# Fitting a minibinder to the toxin RelE

One residue from the end of its chain, the addiction module toxin RelE from Thermodesulfobacteriota carries a tyrosine, whose ring can pack against hydrocarbon while its hydroxyl makes hydrogen bonds. The surface around it is the target of a 63-residue minibinder.

Target sequence: MLRIFKTKWFSRFAQREGLANDKLLEALREIEHGLIDADYRGGLLKKRIAREGSGKSGGFRTIIAYRSETRCVFMFAFVKQDKANLNKSEVVEYRTAADIYL

Starting binder: QEERISLEEILRILEKLGFIVSGEDKSGKENFTKEIFDRIAKKFQLSPEQQKQLAAFIEKHFQ

Predicted starting complex, target first:
């Protein structure tokens, strides 16, 4: 049975940005069907989530640790204007975080 | 090349992101703390000194 978690950081982000749980569940359903925006391996993936009023390309980029039928952990998020992509060092760091949480 | 992460890097990540929270169940907080400690200690084969350091970190951030 899949369990769903947020990091403390992500919980604060979601509250601040008005990112409701129903959007997270929608993203999870898409992830379960293989619809993701990037696979960083080790269970670490990127998924765009629509932001109200900004369209698909202007939404949130969420960094998620996912293991099928086990856990989904919403770890981190950003918008394009604040951050373009994870750099190589960050991918390694978040992959380690995924290893810790999954 | 080695892609291993030191204990210091792990603690920095945990400080940044915090610990995971069950969306519906706050009563699981103690189990989550023990689970994270056990996972890190086992996965990175921590020495007794490193385990003491990790335990202190977890206590600080769960207060």
């Amino acid at each position: 049975m899949l369990r769903i978690f947020k990091t403390k950081w992500f919980s604060r982000f979601a509250q601040r940005e008005g990112l409701a749980n129903d959007k997270l569940l929608e993203a999870l359903r898409e992830i379960e069907h293989g619809l993701i925006d990037a696979d960083y391996r080790g269970g670490l993936l990127k998924k765009r989530i629509a932001r109200e009023g900004s369209g698909k390309s202007g939404g949130f980029r969420t960094i998620i640790a996912y293991r099928s039928e086990t856990r989904c952990v919403f770890m981190f998020a950003f918008v394009k204007q604040d951050k373009a992509n994870l750099n190589k060092s960050e991918v390694v760091e978040y992959r380690t975080a995924a290893d810790i949480y999954l | 090349q080695e892609e291993r992460i030191s204990l210091e890097e792990i603690l920095r990540i945990l400080e940044k992101l915090g610990f995971i929270v069950s969306g519906e169940d706050k009563s699981g907080k103690e189990n989550f703390t023990k689970e994270i400690f056990d996972r890190i200690a086992k996965k990175f084969q921590l020495s007794p000194e490193q385990q003491k350091q990790l335990a202190a970190f977890i206590e600080k951030h769960f207060q």

All structures and binding changes here are computed, reflecting a model's judgment of each interface, and none is measured. Every design makes substitutions in the binder and is compared with the reference, the best design so far.

## L17V, V21L and K43A

Problem: Binder Leu17 packs against target Thr7, Trp9, Met75 and Tyr94, and its backbone bonds to Lys8 and Trp9. Binder Val21 pairs backbones with target Lys6, and binder Lys43 forms a salt bridge with target Asp99. What do L17V, V21L and K43A do?

Solution: They are expected to hurt badly, and the model cannot place the binder reliably. Valine's shorter reach and the removal of a charge are both plausible causes.

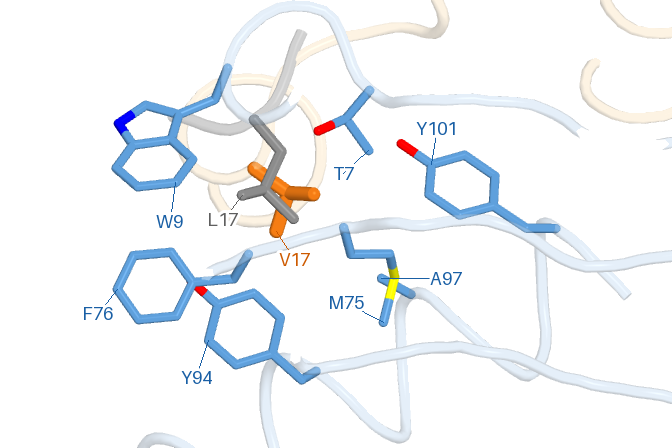
L17V near target Trp9, Met75 and Tyr94, with the old side chain gray, the new one orange and target residues blue. Only one of the repeated predictions is pictured each time, with dashes for its possible hydrogen bonds; some don't hold up in repeat predictions, and the text doesn't count them.

## K16W and K43Y

Problem: Binder Lys16 hydrogen-bonds to target Tyr94, while binder Lys43 holds target Asp99. Can aromatic rings stand in for both lysines?

Solution: The pair is expected to hurt, and no dependable complex emerges. Neither ring supplies lysine's charge or flexibility, which may be the difficulty.

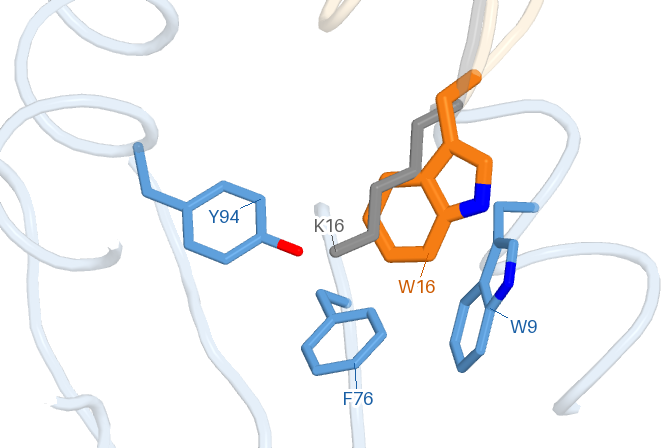
K16W beside target Trp9, Phe76 and Tyr94.

## L17Y and G18R

Problem: Binder Leu17 lies against target Trp9 and Tyr94, and the backbone of binder Gly18 bonds to target Tyr101. What if both residues grow?

Solution: Growth here is expected to hurt, leaving the binding arrangement uncertain. Tyrosine may fit poorly where leucine sat, or the turn after the first helix may need glycine's freedom.

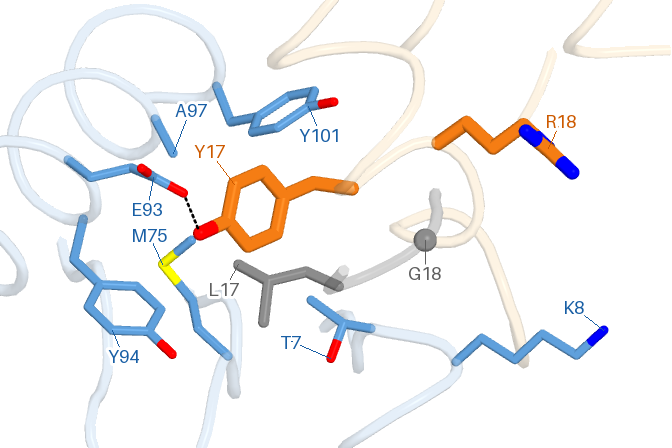
L17Y and G18R among target Thr7, Lys8, Tyr94 and Tyr101.

## R12L and R39E

Problem: Binder Arg12 forms a salt bridge with target Glu93. Binder Arg39 bonds to the backbone of target Leu102 but sits near the like charge of Arg71. How does removing one charge and reversing the other turn out?

Solution: Binding is expected to stay about level, so the reference stands. Binder Glu39 gains a salt bridge with target Arg71, but the bridges to target Glu93 and Asp99 disappear. Gains and losses may cancel.

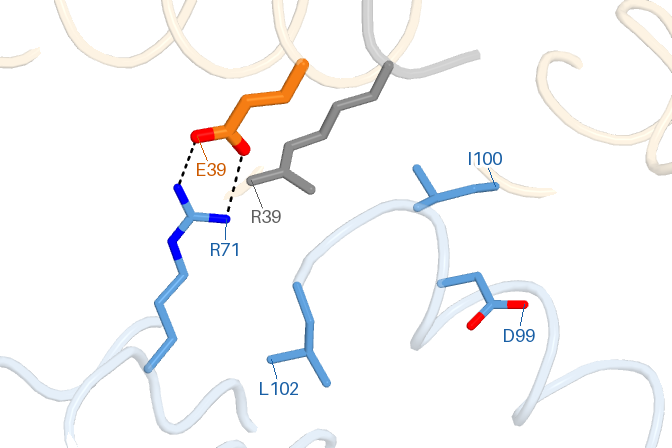
R39E near target Arg71, Asp99 and Leu102.

## I13L and G28E

Problem: Binder Ile13 packs on target Glu93, Thr96 and Ala97, while binder Gly28 has no lasting contact. What follows from I13L and G28E?

Solution: Together they are expected to help, and this design becomes the reference. Binder Leu13 packs on target Glu93 and Tyr94, and binder Glu28 forms a salt bridge with target Arg3. Either could outweigh the polar contacts lost by binder Arg12 and Lys16.

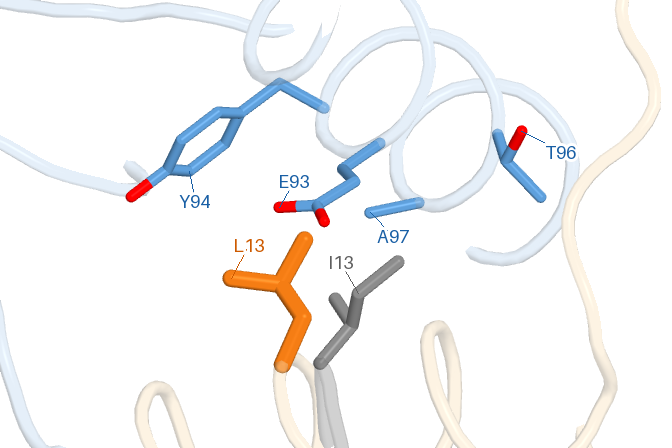
I13L against target Glu93, Tyr94, Thr96 and Ala97.

## R39K and H61N

Problem: Binder Arg39 now packs on target Ile100 and bonds to its backbone, still close to Arg71. Binder His61 has no regular partner. Do lysine and asparagine make a difference?

Solution: They are expected to help, and both carry forward. Binder Lys39 still packs on target Ile100, now near another positive charge, Arg67, while binder Asn61 grazes target Lys8. These contacts offer no clear explanation.

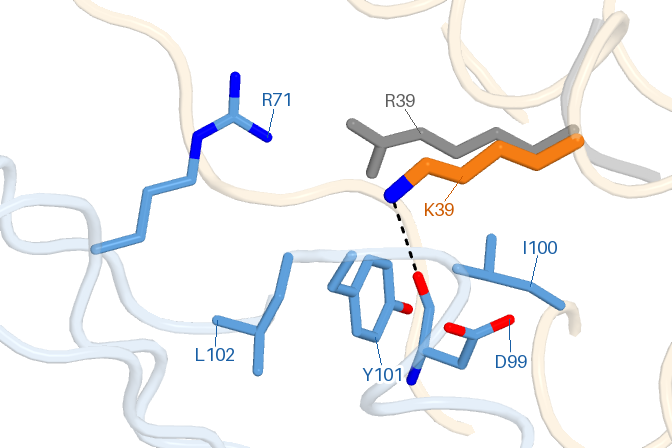
R39K beside target Arg71, Ile100 and Leu102.

## R4L, I10V and I20M

Problem: Binder Arg4 makes no sustained contact, binder Ile10 packs on target Thr96, Ala97 and Ile100, and binder Ile20 rests on target Phe5. How do three hydrophobic replacements fare?

Solution: The set is expected to hurt. Binder Leu4 finds no partner, Met20 lies against target Lys8, and binder Val10 only brushes target Thr96 and Ile100. Valine is a carbon shorter than isoleucine, so looser packing is a likely contributor.

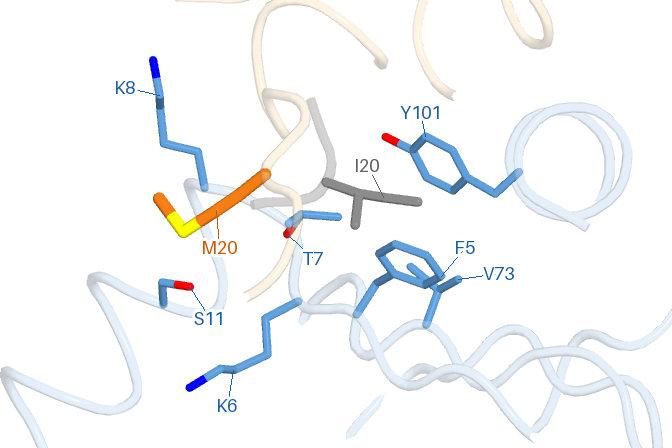
I20M near target Phe5, Lys6 and Lys8.

## E2K, I20S and A41V

Problem: Binder Glu2 and Ala41 have no steady partners on RelE, while binder Ile20 rests on target Phe5. What comes of E2K, I20S and A41V?

Solution: This design is expected to help and takes over as the reference. Binder Lys2 and Val41 remain unengaged, and Ser20 just reaches target Lys8. However, binder Leu17 gains packing on target Trp9 and Tyr101, and binder Val21 on target Lys6. A smaller residue may let the loop settle, though serine's share is not isolated.

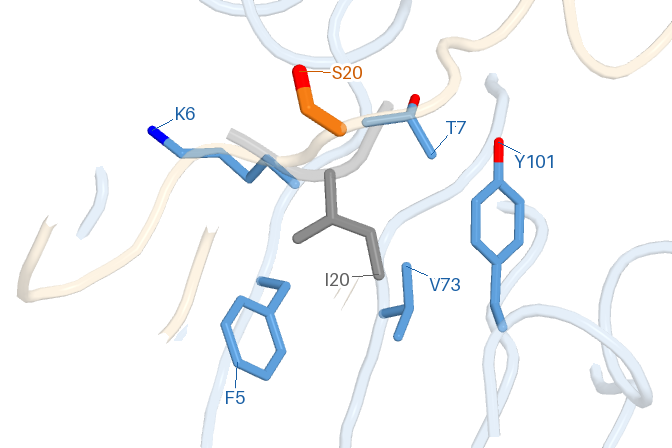
I20S near target Phe5, Lys6 and Thr7.

## I5L, E28D and K39G

Problem: Binder Ile5 packs on target Glu93 and Thr96, and binder Glu28 pairs with target Arg3. Binder Lys39 lies on target Ile100 and bonds to the backbone of Asp99. What do two conservative substitutions and a glycine do?

Solution: They are expected to hurt severely. Binder Leu5 adds target Val92 to its contacts and binder Asp28 keeps the salt bridge, but Gly39 loses hold of the target. Glycine also tends to destabilize helices, making it the leading suspect.

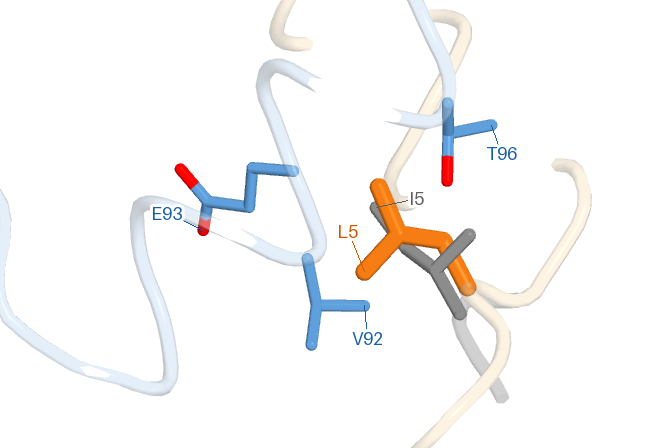
I5L beside target Val92, Glu93 and Thr96.

## F32L and E35A

Problem: Binder Phe32 packs on target Phe5, Arg71 and Tyr101, and binder Glu35 forms a salt bridge with that arginine. What happens when both shrink?

Solution: Trimming them is expected to hurt. Binder Leu32 no longer reaches target Tyr101, binder Ala35 cannot form the bridge, and binder Leu17 loses some packing. The ring, the charge or both probably help seat the second helix.

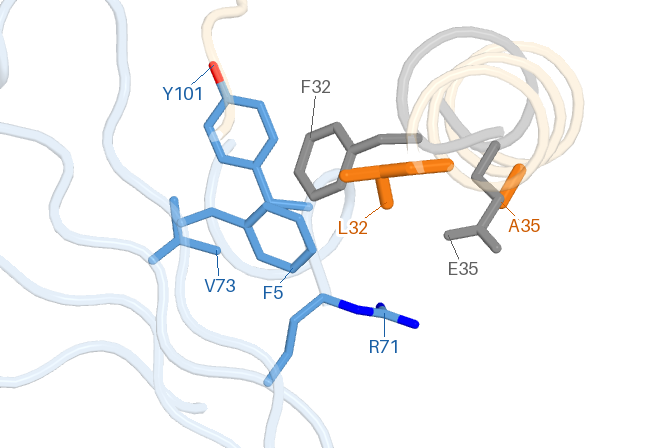
F32L and E35A facing target Phe5, Arg71 and Tyr101.

## K39F and I40H

Problem: Binder Lys39 and Ile40 both pack on target Ile100. How does this patch receive phenylalanine and histidine?

Solution: The rings are expected to hurt a great deal, and the model finds no convincing placement. Rigid rings may fit this spot poorly, and histidine puts polar atoms where hydrocarbon met hydrocarbon.

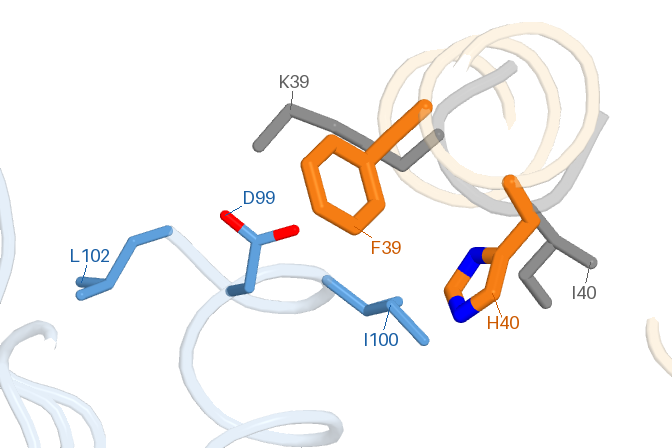
K39F and I40H, laid onto the earlier design's pose, near target Asp99, Ile100 and Leu102.

## E24F, E28S and K39H

Problem: Binder Glu24 grazes target Arg3, binder Glu28 forms a salt bridge with it, and binder Lys39 lies on target Ile100. What if all three give up their charges?

Solution: The change is expected to hurt greatly. The binder shifts, with Phe24 packing on target Ile4, Lys6, Asn21, Leu24 and Leu25. The bridge to target Arg3 goes, and binder Ile5 and Ile10 lose some helix contacts. The new hydrophobic patch apparently does not repay those losses.

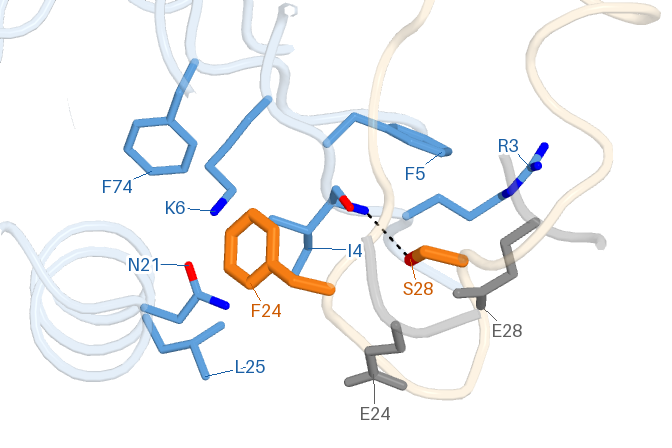
E24F and E28S near target Arg3, Ile4, Phe5 and Leu25, with the old binder laid onto the new pose.

## I5R and I10R

Problem: Binder Ile5 touches target Glu93 and Thr96, and binder Ile10 touches target Thr96, Ala97 and Ile100. With acidic target residues nearby, how do two arginines fare?

Solution: They are expected to hurt sharply. Binder Arg5 loses contact, while Arg10 packs on target Thr96 and Ile100 without forming a salt bridge. This face seems to favor hydrocarbon despite its acidic neighbors.

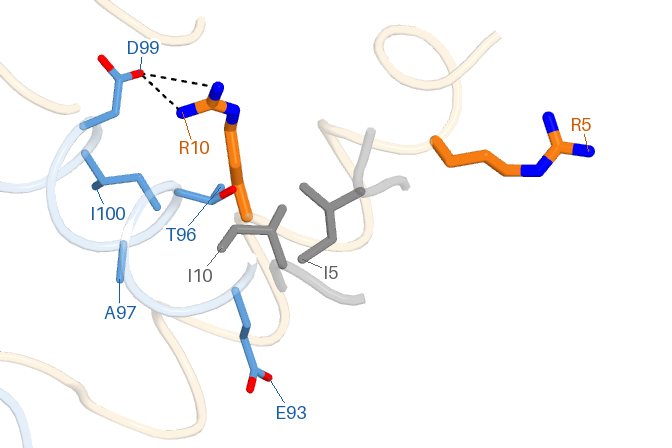
I5R and I10R along target Glu93, Thr96, Asp99 and Ile100.

## L13E and V21A

Problem: Binder Leu13 packs on target Glu93 and Tyr94, and binder Val21 on target Phe5 and Lys6. What do glutamate and alanine bring?

Solution: This design is expected to hurt heavily, and its docking is unresolved. Glutamate would face the like charge of target Glu93, and alanine offers less surface to the strand, so either could be responsible.

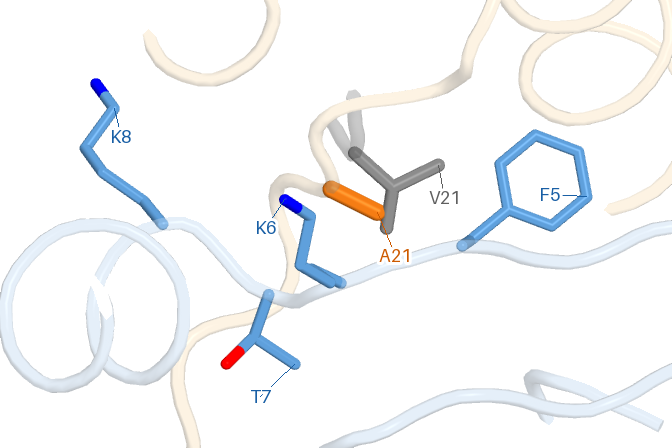
V21A beside target Phe5 and Lys6.

## I10V and I36L

Problem: Binder Ile10 contacts target Thr96, Ala97 and Ile100, while binder Ile36 contacts target Ile100 and Tyr101. Do such modest substitutions matter?

Solution: They are expected to hurt. Binder Leu36 keeps its partners, but Val10 retains only target Thr96. Both designs containing I10V lose packing here and fall behind, suggesting that valine is too short.

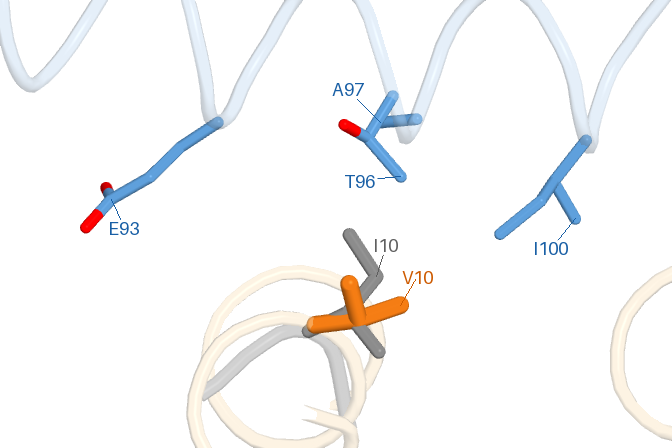
I10V near target Thr96, Ala97 and Ile100.

## I10L, F19L and S20D

Problem: Binder Ile10 sits on target Thr96, Ala97 and Ile100, binder Phe19 has no stable contact, and binder Ser20 skims target Lys8. What do two leucines and an aspartate do?

Solution: The combination is expected to help and becomes the reference. Binder Leu10 keeps target Thr96 and Ile100, and binder Leu19 reaches target Tyr101. Binder Asp20 pairs backbones with target Lys6, packs on Lys8 and hydrogen-bonds to Ser11. A better anchored loop may outweigh the packing lost by binder Leu14 and Leu17.

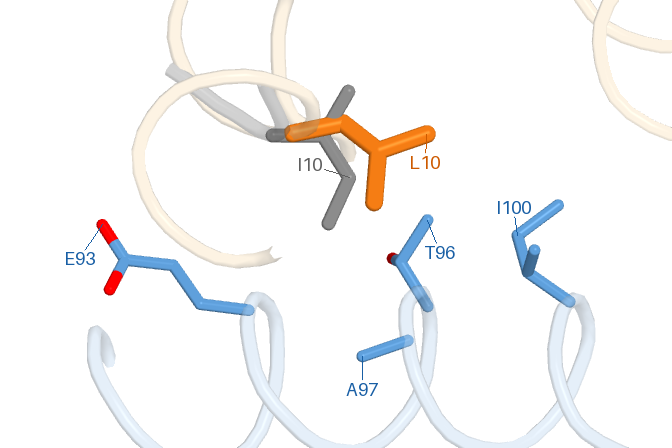
I10L against target Thr96, Ala97 and Ile100.

## L14F, S22E and K43M

Problem: Binder Leu14 packs on target Tyr101, and binder Ser22 has no consistent partner. Binder Lys43 touches target Thr96 and pairs with Asp99. How do L14F, S22E and K43M compare?

Solution: They are expected to hurt markedly. Binder Phe14 spreads over target Ala97, Ile100 and Tyr101, and binder Glu22 bonds to target Lys6 and Ser11. Yet binder Gly18 and Leu19 lose target Tyr101, and methionine cannot form the Asp99 salt bridge. The larger ring may displace the loop, or the missing charge may matter more.

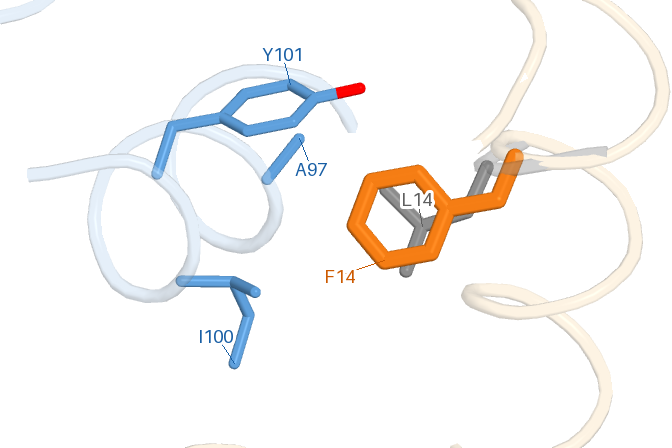
L14F facing target Ala97, Ile100 and Tyr101.

## What RelE wants from a binder

The best design comes from I10L, F19L and S20D, and also carries E2K, I13L, G28E, R39K, A41V and H61N. Its interface is confidently modelled, and it is predicted to bind far better than the start.

Final binder: QKERISLEELLRLLEKLGLDVSGEDKSEKENFTKEIFDKIVKKFQLSPEQQKQLAAFIEKNFQ

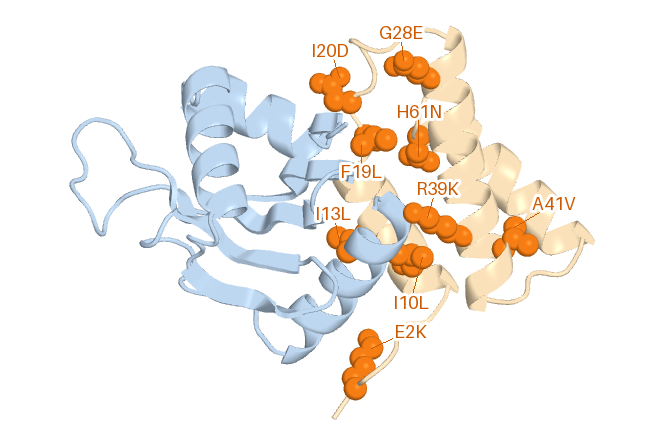
The final complex, with the target pale blue, the binder pale orange and side chains that differ from the start as orange spheres.

The predictions favor hydrophobic cover over RelE's last helix. Binder Ile5 and leucines at 10, 13 and 17 pack along target Val92, Glu93, Tyr94, Thr96 and Ile100. Binder Leu14, Leu19, Phe32 and Phe62 gather around target Tyr101, to which the backbone of binder Gly18 bonds, while binder Ile36 and Ile40 cover target Ile100.

Around this core they favor a small polar residue at binder position 20, with backbone bonds from binder Leu17 and Asp20 to the target's Lys6 to Trp9 stretch. Acidic side chains at binder positions 24 and 28 meet target Arg3, and one at 35 meets target Arg71. Binder Lys39 lies on target Ile100, and binder Lys43 pairs with target Asp99.

Because the substitutions come in groups, individual roles remain inferences. With that caution, the predictions argue against charges at binder positions 5, 10 and 13, valine at 10 or 17, glycine at 39, loss of the charge at 43, and new aromatic rings where leucine, isoleucine or lysine already fits.